The starting design is an antibody Fv modelled against a ricin B lectin domain-containing protein from Galerina marginata.

Target: MSLAPGIYLIRNRKTGFYIVPNNKTSSGDLVTTIKIGDQVPKEAKLTVSVDRTGVYTIESDSNLSVADSGKTDKNGKRYLEWQEGDYQWSIKAASTGLWNIKLVNDPKFAADNFTIGRNVILVENGDASETRWEFVSSG

Starting design: VH: DVQLQESGPSLVKPSQTLSLTCSVTGDSVSRISASWIRKFPGNRLEYMGYVNYLGDIFYNPSLKSRISITRDTSKNQYYLDLNSVTTEDTATYYCANGKLIYWGQGTLVTVSA VL: DIVLTQSPATLSVTPGNSVSLSCRASQSVGPMLHWYQQKSHESPRLLIKAATLLQSGIPSRFSGSGSGTDFTLSINSVETEDFGMYFCQQSYGEDTTFGGGTKLEIK

Folding the sequences together gives this model.
């Protein structure tokens, strides 16, 4: 089973929070999650694309990509940034309706950190519920 | 900001190989995908192929026997070779990123004896 | 191959009037249909991503609609700088393809 290209809301299984840039997000800003209320903000609609080799990108409406920052915070957590460019991911079904978002050539998985700051980090255990993401079709 | 610029000859003789270079600034070719597109007289666009950030390549099937797309990460460049050209290959050639958001300015290549 | 058919081939309009440009796909592309403008001697410029997403720096008089096989680019109150070529492009299939274009010209 493969994820079709399209426009999605991306929601974490553990937290129920969504990956959303805000209207001032610039290249280098942290990828974070937020709770969405009754109205879905325009910015929550992310474009998910896949190339012929099965490699995915996740982009904001301003064409910033979800990217591995290559950096760690003071707690040793490697985190994600919004960046220009075509950052690519392996997106694979983890269970029915739930997906992992993983580095293509490295066993590191995007996870909702659910600490203060709500940043998305990379972890090595893809079985945890915070590494499980729902892609809700939005367009 | 990502910028792309095409360079190469403006005139190529039939049966020769057309060779173009795409120079990238503002990001690394190891982090982006690049595409080649051409626009024929009469305003028809044709997608020629791409190379992704891992170096994997796709070619338009109509060109597959004649086309080669490569890159050099140390020079931050992509290359297009089109073999055995005819006058029907006369076009403006563009490089762009894989999402077709950032385009070079284009270079006109005329194939003529 | 997914074939994109644009119509009309040429559209003449007086500035201030509104127009709609059509793109029809030979099979469903979901929302993965993009619109470009190309003026003489310029590179294509992305106007609308994924059928409806207006790009930064593009005037709000441009809008897009549609999904699946039938797509429309609308320009409300055409301005003189809007004349030129308009192309649709799909990214759903394994092969990226472009429509044949619509020339928007002054009436």
């Amino acid at each position: 089973m493969s994820l079709a290209p399209g426009i999605y809301l991306i929601r974490n299984r553990k937290t129920g929070f969504y990956i959303v840039p805000n209207n001032k997000t610039s290249s280098g800003d942290l990828v974070t999650t937020i709770k969405i209320g009754d109205q879905v903000p325009k910015e929550a609609k992310l474009t998910v694309s896949v190339d012929r080799t099965g490699v995915y990108t996740i982009e904001s409406d301003s064409n910033l990509s979800v990217a591995d920052s290559g950096k760690t915070d003071k707690n040793g957590k490697r985190y994600l940034e919004w960046q220009e460019g075509d950052y690519q991911w392996s997106i694979k079904a983890a269970s029915t309706g739930l997906w992992n978002i993983k580095l293509v050539n490295d066993p590191k998985f995007a996870a909702d950190n659910f600490t203060i700051g709500r940043n998305v980090i990379l972890v090595e255990n893809g079985d945890a519920s915070e590494t499980r993401w729902e892609f809700v079709s939005s367009g | 900001d990502v910028q792309l610029q095409e360079s190469g000859p403006s005139l190529v003789k039939p049966s020769q190989t057309l060779s173009l270079t795409c120079s990238v600034t503002g990001d690394s070719v190891s982090r982006i995908s690049a595409s080649w597109i051409r626009k024929f007289p009469g305003n028809r666009l044709e997608y020629m192929g791409y190379v992704n950030y891992l170096g994997d390549i796709f070619y338009n099937p109509s060109l597959k026997s004649r086309i080669s797309i490569t890159r050099d990460t140390s020079k931050n460049q992509y290359y297009l070779d089109l073999n055995s050209v005819t006058t029907e290959d006369t076009a403006t050639y563009y490089c762009a990123n894989g999402k077709l958001i950032y385009w070079g300015q284009g270079t006109l290549v005329t194939v003529s004896a | 191959d997914i074939v994109l058919t644009q119509s009309p081939a040429t559209l003449s309009v007086t500035p201030g009037n509104s127009v709609s440009l059509s793109c029809r796909a030979s099979q469903s592309v979901g929302p993965m249909l993009h619109w470009y403008q190309q003026k003489s001697h310029e590179s294509p410029r992305l106007l609308i991503k994924a059928a409806t997403l207006l790009q930064s720096g593009i005037p709000s008089r441009f809008s897009g609609s549609g999904s699946g096989t039938d797509f429309t680019l609308s320009i409300n109150s055409v301005e003189t700088e809007d004349f030129g070529m308009y192309f649709c492009q799909q990214s759903y299939g394994e092969d990226t393809t472009f429509g044949g274009g619509t020339k928007l010209e002054i009436k």

Residues are numbered sequentially along each chain, and those marked VH or VL belong to the binder. All structures and outcomes here are predictions, with no measurements behind them.

VH Ser33 and Gly98 make backbone hydrogen bonds to target Asp86, while VH Lys99 lies against target Thr57 and Glu59. VL Lys49 forms a salt bridge with that glutamate, and VL Glu94 and Asp95 pair with target Arg52. The VL loops also cover target Pro5, Gly6 and Ile7.

## Design 1: VH F58W

As a result of VH F58W, predicted affinity falls. In CDR-H2, both the old ring and the larger indole rest on target Arg52. Elsewhere, VH Leu54 gains contact with target Val104, and VL Pro31 leaves target Gly139. The extra bulk may shift the fit, and phenylalanine stays.

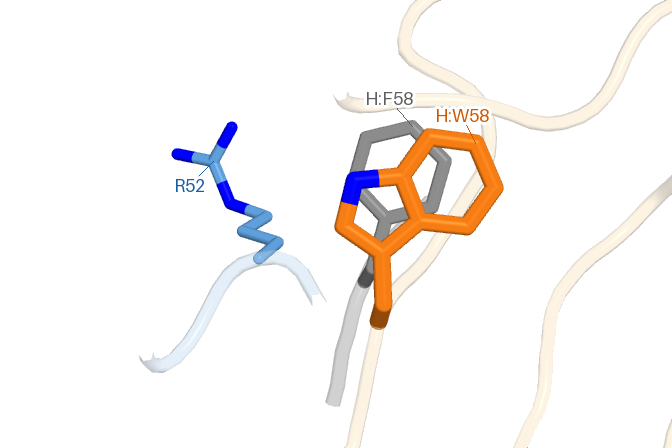
VH F58W beside target Arg52, with the old side chain gray, the new one orange and target residues blue. Dashes in these pictures mark polar contacts in a single prediction; the text goes by what most predictions agree on, which may be fewer bonds.

## Design 2: VL L53I

With VL L53I, the binder is predicted to hold more tightly than the starting design. Leucine in CDR-L2 only grazes target Ile7 and Thr47, whereas isoleucine settles against target Asp61. Branching closer to the backbone probably suits this surface better. The mutation is carried forward.

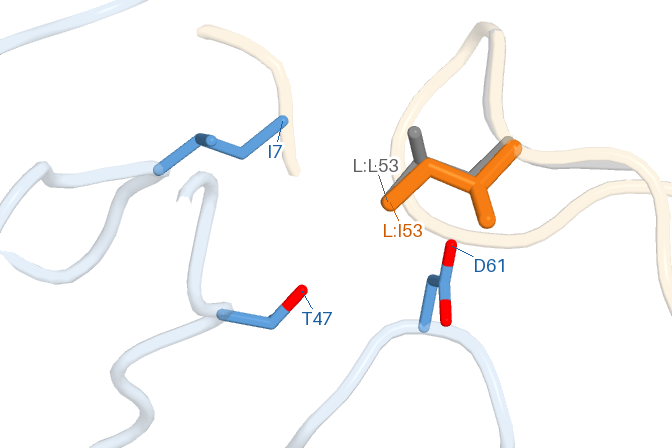
VL L53I with target Ile7, Thr47 and Asp61.

## Design 3: VH Y50N and VL Q55S

The variant with VH Y50N and VL Q55S shows a large loss in computed affinity. VH Tyr50 in CDR-H2 hydrogen-bonds to target Asp51 and the Arg52 backbone, but the shorter asparagine makes no lasting contact. VL Ser55 preserves glutamine's bond to target Asn63. Losing the tyrosine is the likelier cause, though the two changes are not separated. Both are dropped.

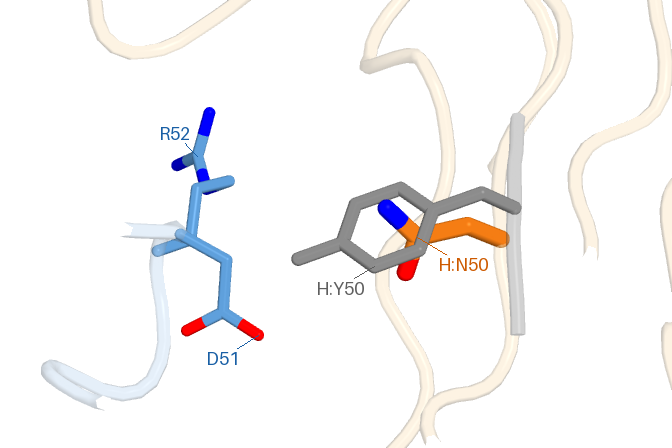
VH Y50N with target Asp51 and Arg52.

## Design 4: VH R31A and VL K49W

After VH R31A and VL K49W, predicted affinity drops sharply, and neither is kept. VH Arg31 in CDR-H1 had bonded to target Gln83, Asp86 and Tyr87. The framework residue VL Lys49 had linked target Glu59, Ser60 and Asn63. The variant cannot be placed reliably, but removing two positive charges from an interface rich in target acids is plausibly costly.

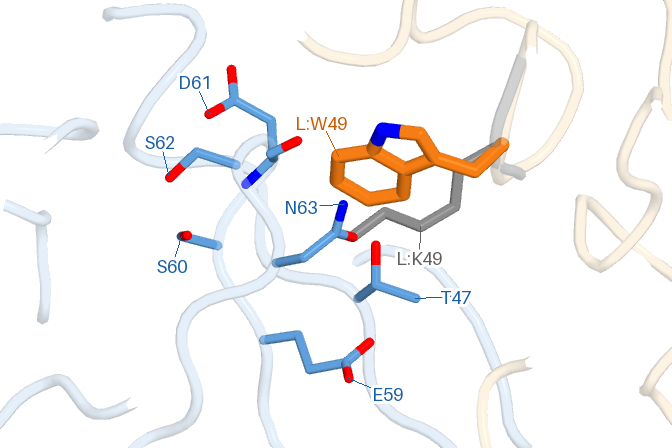
VL K49W laid onto the earlier design's pose, near target Glu59, Ser60 and Asn63.

## Design 5: VH R31H and VL A50K

With VH R31H and VL A50K, binding is expected to be far looser than in the best design so far. No dependable pose emerges, so the new contacts are unknown. Histidine lacks arginine's reach, and lysine may crowd the spot where VL Ala50 meets target Ile7. The pair is set aside.

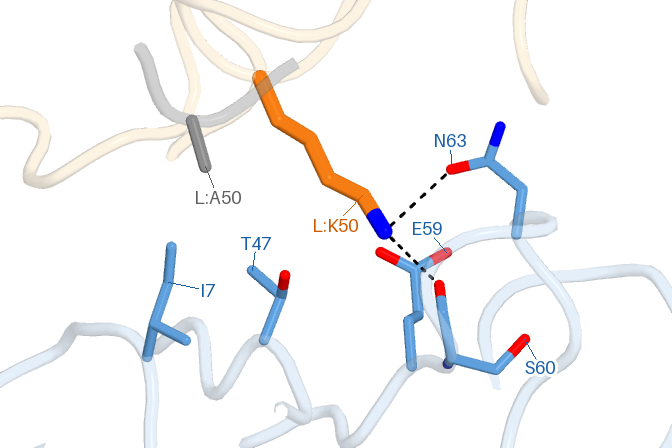
VL A50K with target Ile7, Thr47 and Glu59.

## Design 6: VH Y53E and VL P31K

Combining VH Y53E with VL P31K gives a large predicted loss in affinity, and both are discarded. VH Tyr53 had lain along target Asp86, Tyr87 and Gln88, and VL Pro31 against target Gly6, Ile7 and Gly139. The new arrangement is uncertain. Glutamate could repel target Asp86, while replacing proline could loosen CDR-L1.

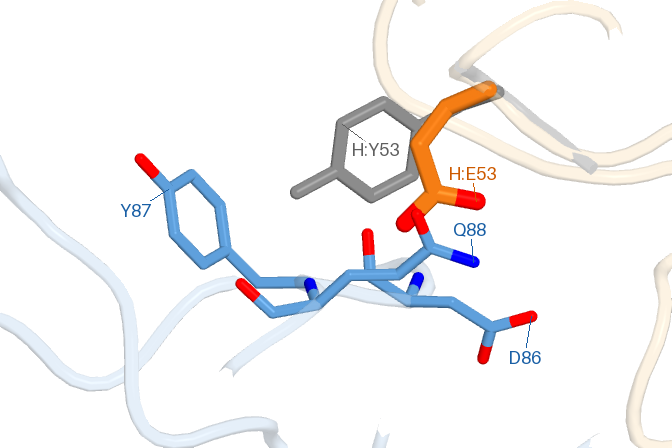
VH Y53E with target Asp86, Tyr87 and Gln88.

## Design 7: VH D56S

As a result of VH D56S, predicted affinity is essentially neither gained nor lost. Serine sits against target Thr53, which the CDR-H2 aspartate only brushes. The closer contact seems to add little, so aspartate remains.

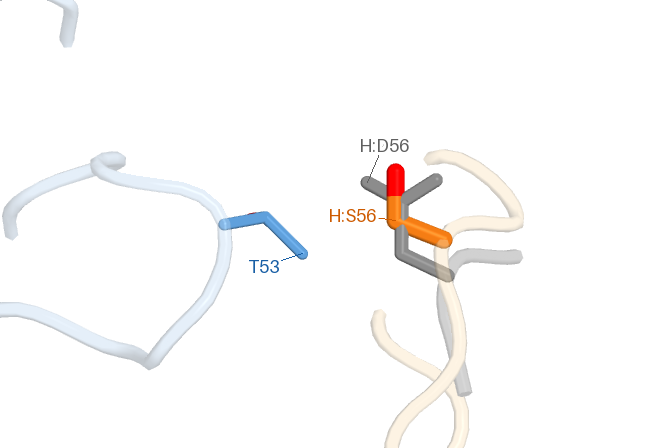
VH D56S beside target Thr53.

## Design 8: VL A50Q

With VL A50Q, modelled binding is far weaker than in the best design so far. Alanine's methyl group fits against target Ile7, whereas the glutamine variant has no trustworthy pose. Space here is probably tight, which would also fit the earlier lysine result. Alanine stays.

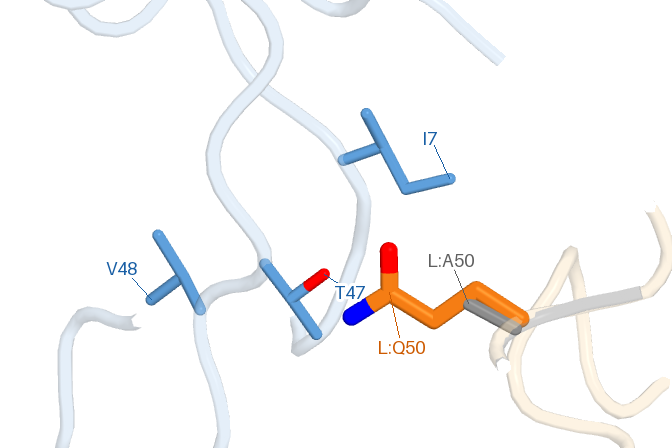
VL A50Q laid onto the earlier design's pose, near target Ile7, Thr47 and Val48.

## Design 9: VH K99S

Variant VH K99S shows a large loss in predicted affinity and is not kept. The CDR-H3 lysine lies against target Glu59 and Asp86, which serine hardly reaches. A new backbone bond from VH Val2 to target Glu84 does not compensate. This acidic patch appears to favor a long, positive side chain.

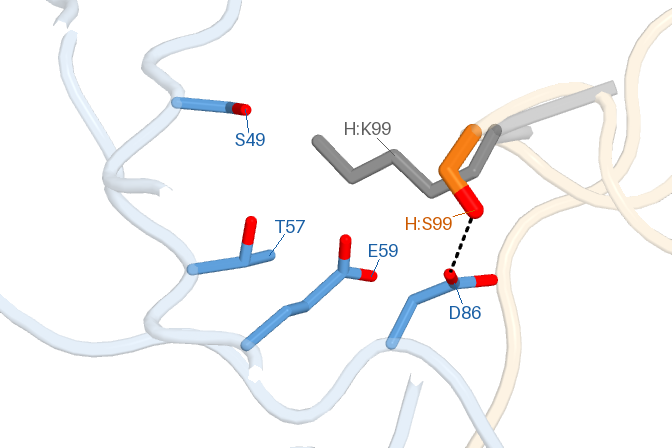
VH K99S with target Thr57, Glu59 and Asp86.

## Design 10: VH D56H

Following VH D56H, computed affinity is about unchanged. Histidine touches target Thr53 more fully than aspartate and hydrogen-bonds to it. A new bond may bring little when it merely replaces one to water. Aspartate is again retained.

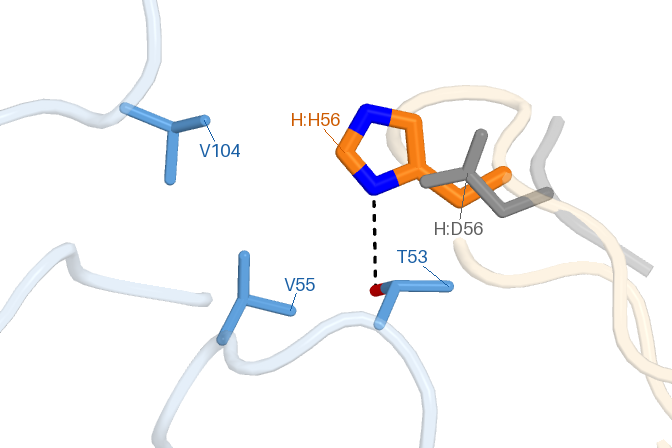
VH D56H with target Thr53, Val55 and Val104.

## Design 11: VH L54F

With VH L54F, the binder is predicted to be tighter than the best design so far. Leucine in CDR-H2 contacts target Val104, and phenylalanine spans both Val104 and Gln88. Hydrogen bonds also appear from VH Asn52, the VH Tyr53 backbone and VH Asn97 to target Thr53, Gln88 and Asp86, respectively. The broader ring may help seat the loops, and it is carried forward.

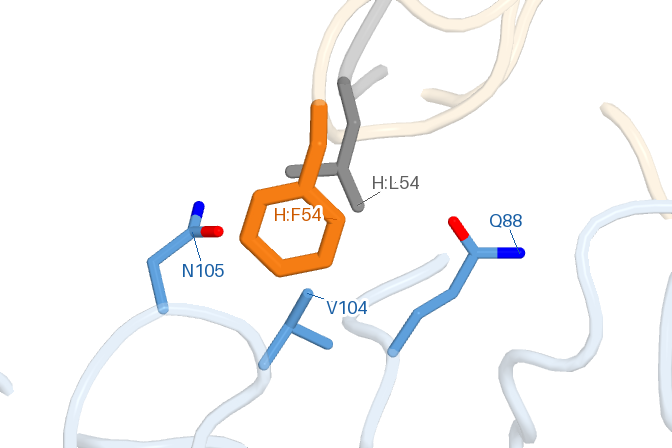
VH L54F with target Gln88, Val104 and Asn105.

## Design 12: VL K49R

Variant VL K49R, modelled against the target, loses affinity. Arginine preserves lysine's links to target Glu59, Ser60 and Asn63 and adds a hydrogen bond to target Thr47, so the contacts do not explain the loss. Lysine stays.

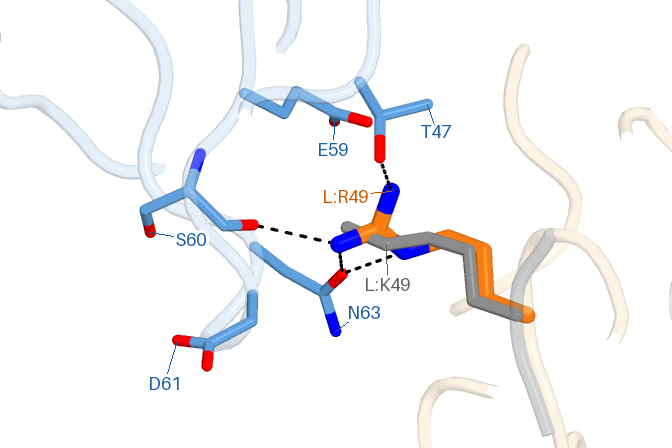
VL K49R with target Thr47, Glu59, Ser60 and Asn63.

## Design 13: VL Q55H and VL E94D

As a result of VL Q55H and VL E94D, predicted affinity declines. Histidine still bonds to target Asn63. In CDR-L3, the shorter aspartate touches target Arg52 but loses glutamate's salt bridge. That may contribute, although either mutation could be responsible. Neither is adopted.

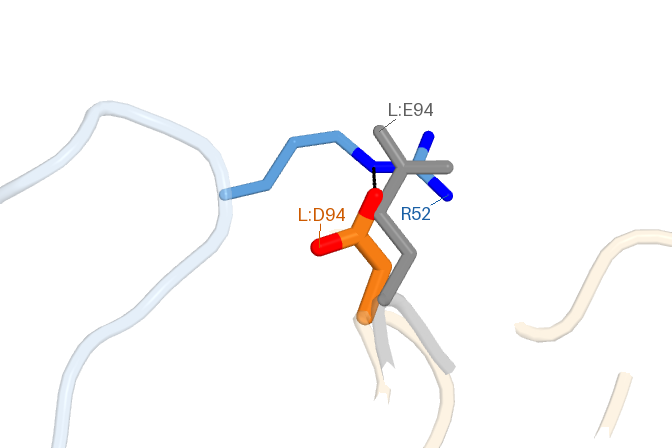
VL E94D beside target Arg52.

## Design 14: VH N52E and VH Y53T

With VH N52E and VH Y53T, binding is expected to be much looser, and both are dropped. Glutamate gives up asparagine's bonds to target Asp51 and Thr53 and brings a like charge near that aspartate. Threonine bonds to target Gln88 but lacks the ring's coverage of target Asp86 and Tyr87. Both changes could hurt.

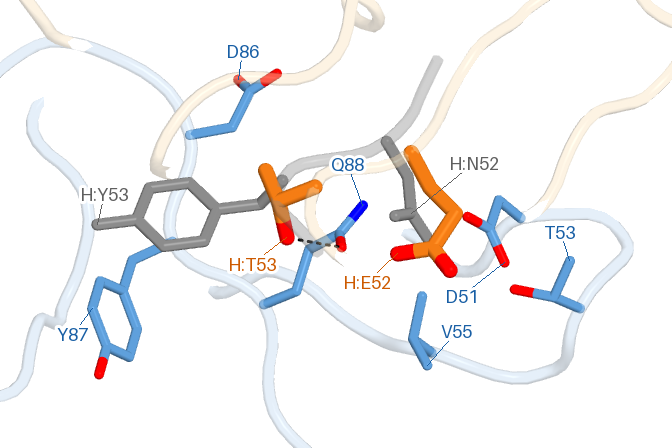
VH N52E and Y53T with target Asp51, Thr53, Asp86, Tyr87 and Gln88.

## Design 15: VH K99R and VH I101L

The variant with VH K99R and VH I101L shows a gain in predicted affinity. Where lysine rested on target Thr57 and Glu59, arginine forms salt bridges with target Glu59 and Asp86 and bonds to the target backbone at Asn63, Glu84 and Gly85. Leucine, like isoleucine, lies against target Asn63.

Elsewhere, VH Asn52 loses its bond to target Thr53, and VL Glu94 its salt bridge to target Arg52. Arginine's guanidinium group, which donates hydrogen bonds in several directions, may outweigh those losses, but its effect is not isolated. Both mutations are carried forward.

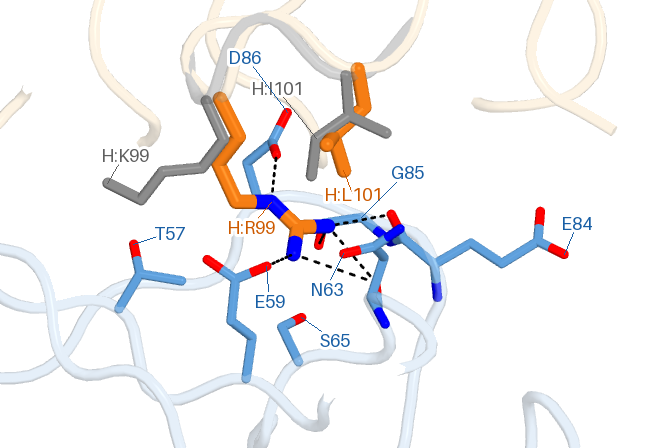
VH K99R and I101L with target Glu59, Asn63, Glu84, Gly85 and Asp86.

## Design 16: VH Y53D and VH Y102I

After VH Y53D and VH Y102I, predicted affinity falls steeply. Aspartate retains only target Gln88 among the ring's partners, and isoleucine in CDR-H3 loses a faint contact with target Glu84. Backbone bonds from VH Arg31 and Ser33 to target Asp86 also disappear. Lost packing and charge repulsion may unsettle this region. Neither mutation is kept.

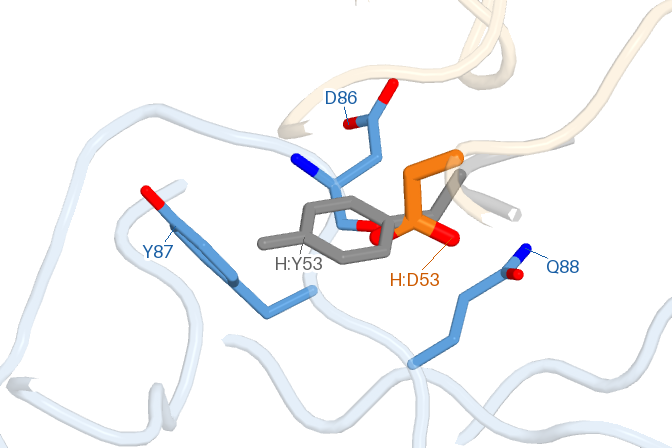
VH Y53D with target Asp86, Tyr87 and Gln88.

## What the predictions favor

The best design overall carries VL L53I with VH L54F, K99R and I101L. It is predicted to bind far better than the start, with a confidently modelled interface.

Final design: VH: DVQLQESGPSLVKPSQTLSLTCSVTGDSVSRISASWIRKFPGNRLEYMGYVNYFGDIFYNPSLKSRISITRDTSKNQYYLDLNSVTTEDTATYYCANGRLLYWGQGTLVTVSA VL: DIVLTQSPATLSVTPGNSVSLSCRASQSVGPMLHWYQQKSHESPRLLIKAATILQSGIPSRFSGSGSGTDFTLSINSVETEDFGMYFCQQSYGEDTTFGGGTKLEIK

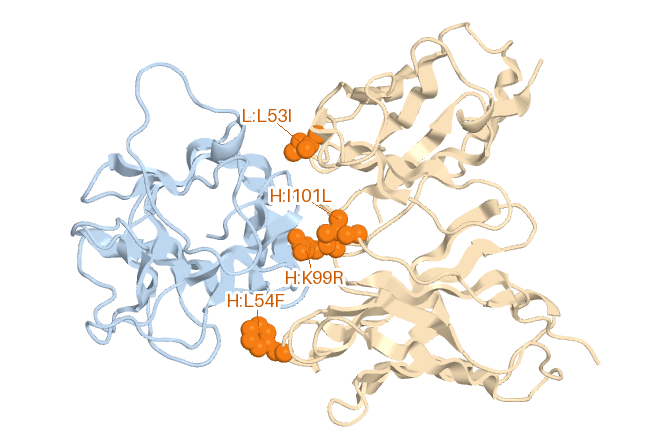
The whole final complex, with the target pale blue, the binder pale orange and side chains that differ from the start as orange spheres.

The predictions favor long, positive side chains facing the target's acids: arginine at VH 99 between target Glu59 and Asp86, accompanied by VH Leu101, and specifically lysine at VL 49. Target Arg52 is met by VH Phe58 and the acidic VL Glu94 and Asp95.

In CDR-H2, they favor VH Tyr50 and Asn52 bonding to target Asp51, and aromatic rings at VH 53 and 54 covering target Asp86 through Gln88 and Val104. In CDR-L2, they favor a small residue at VL 50 against target Ile7 and isoleucine at VL 53. VH 56 tolerates serine or histidine without benefit.

The modelled losses argue against enlarging VL Ala50 or VH Phe58 and against a short, neutral residue at VH 99. On the weaker evidence of paired mutations, they also argue against replacing VH Arg31 or Tyr50, or putting acids at VH 52 and 53 beside the target's own.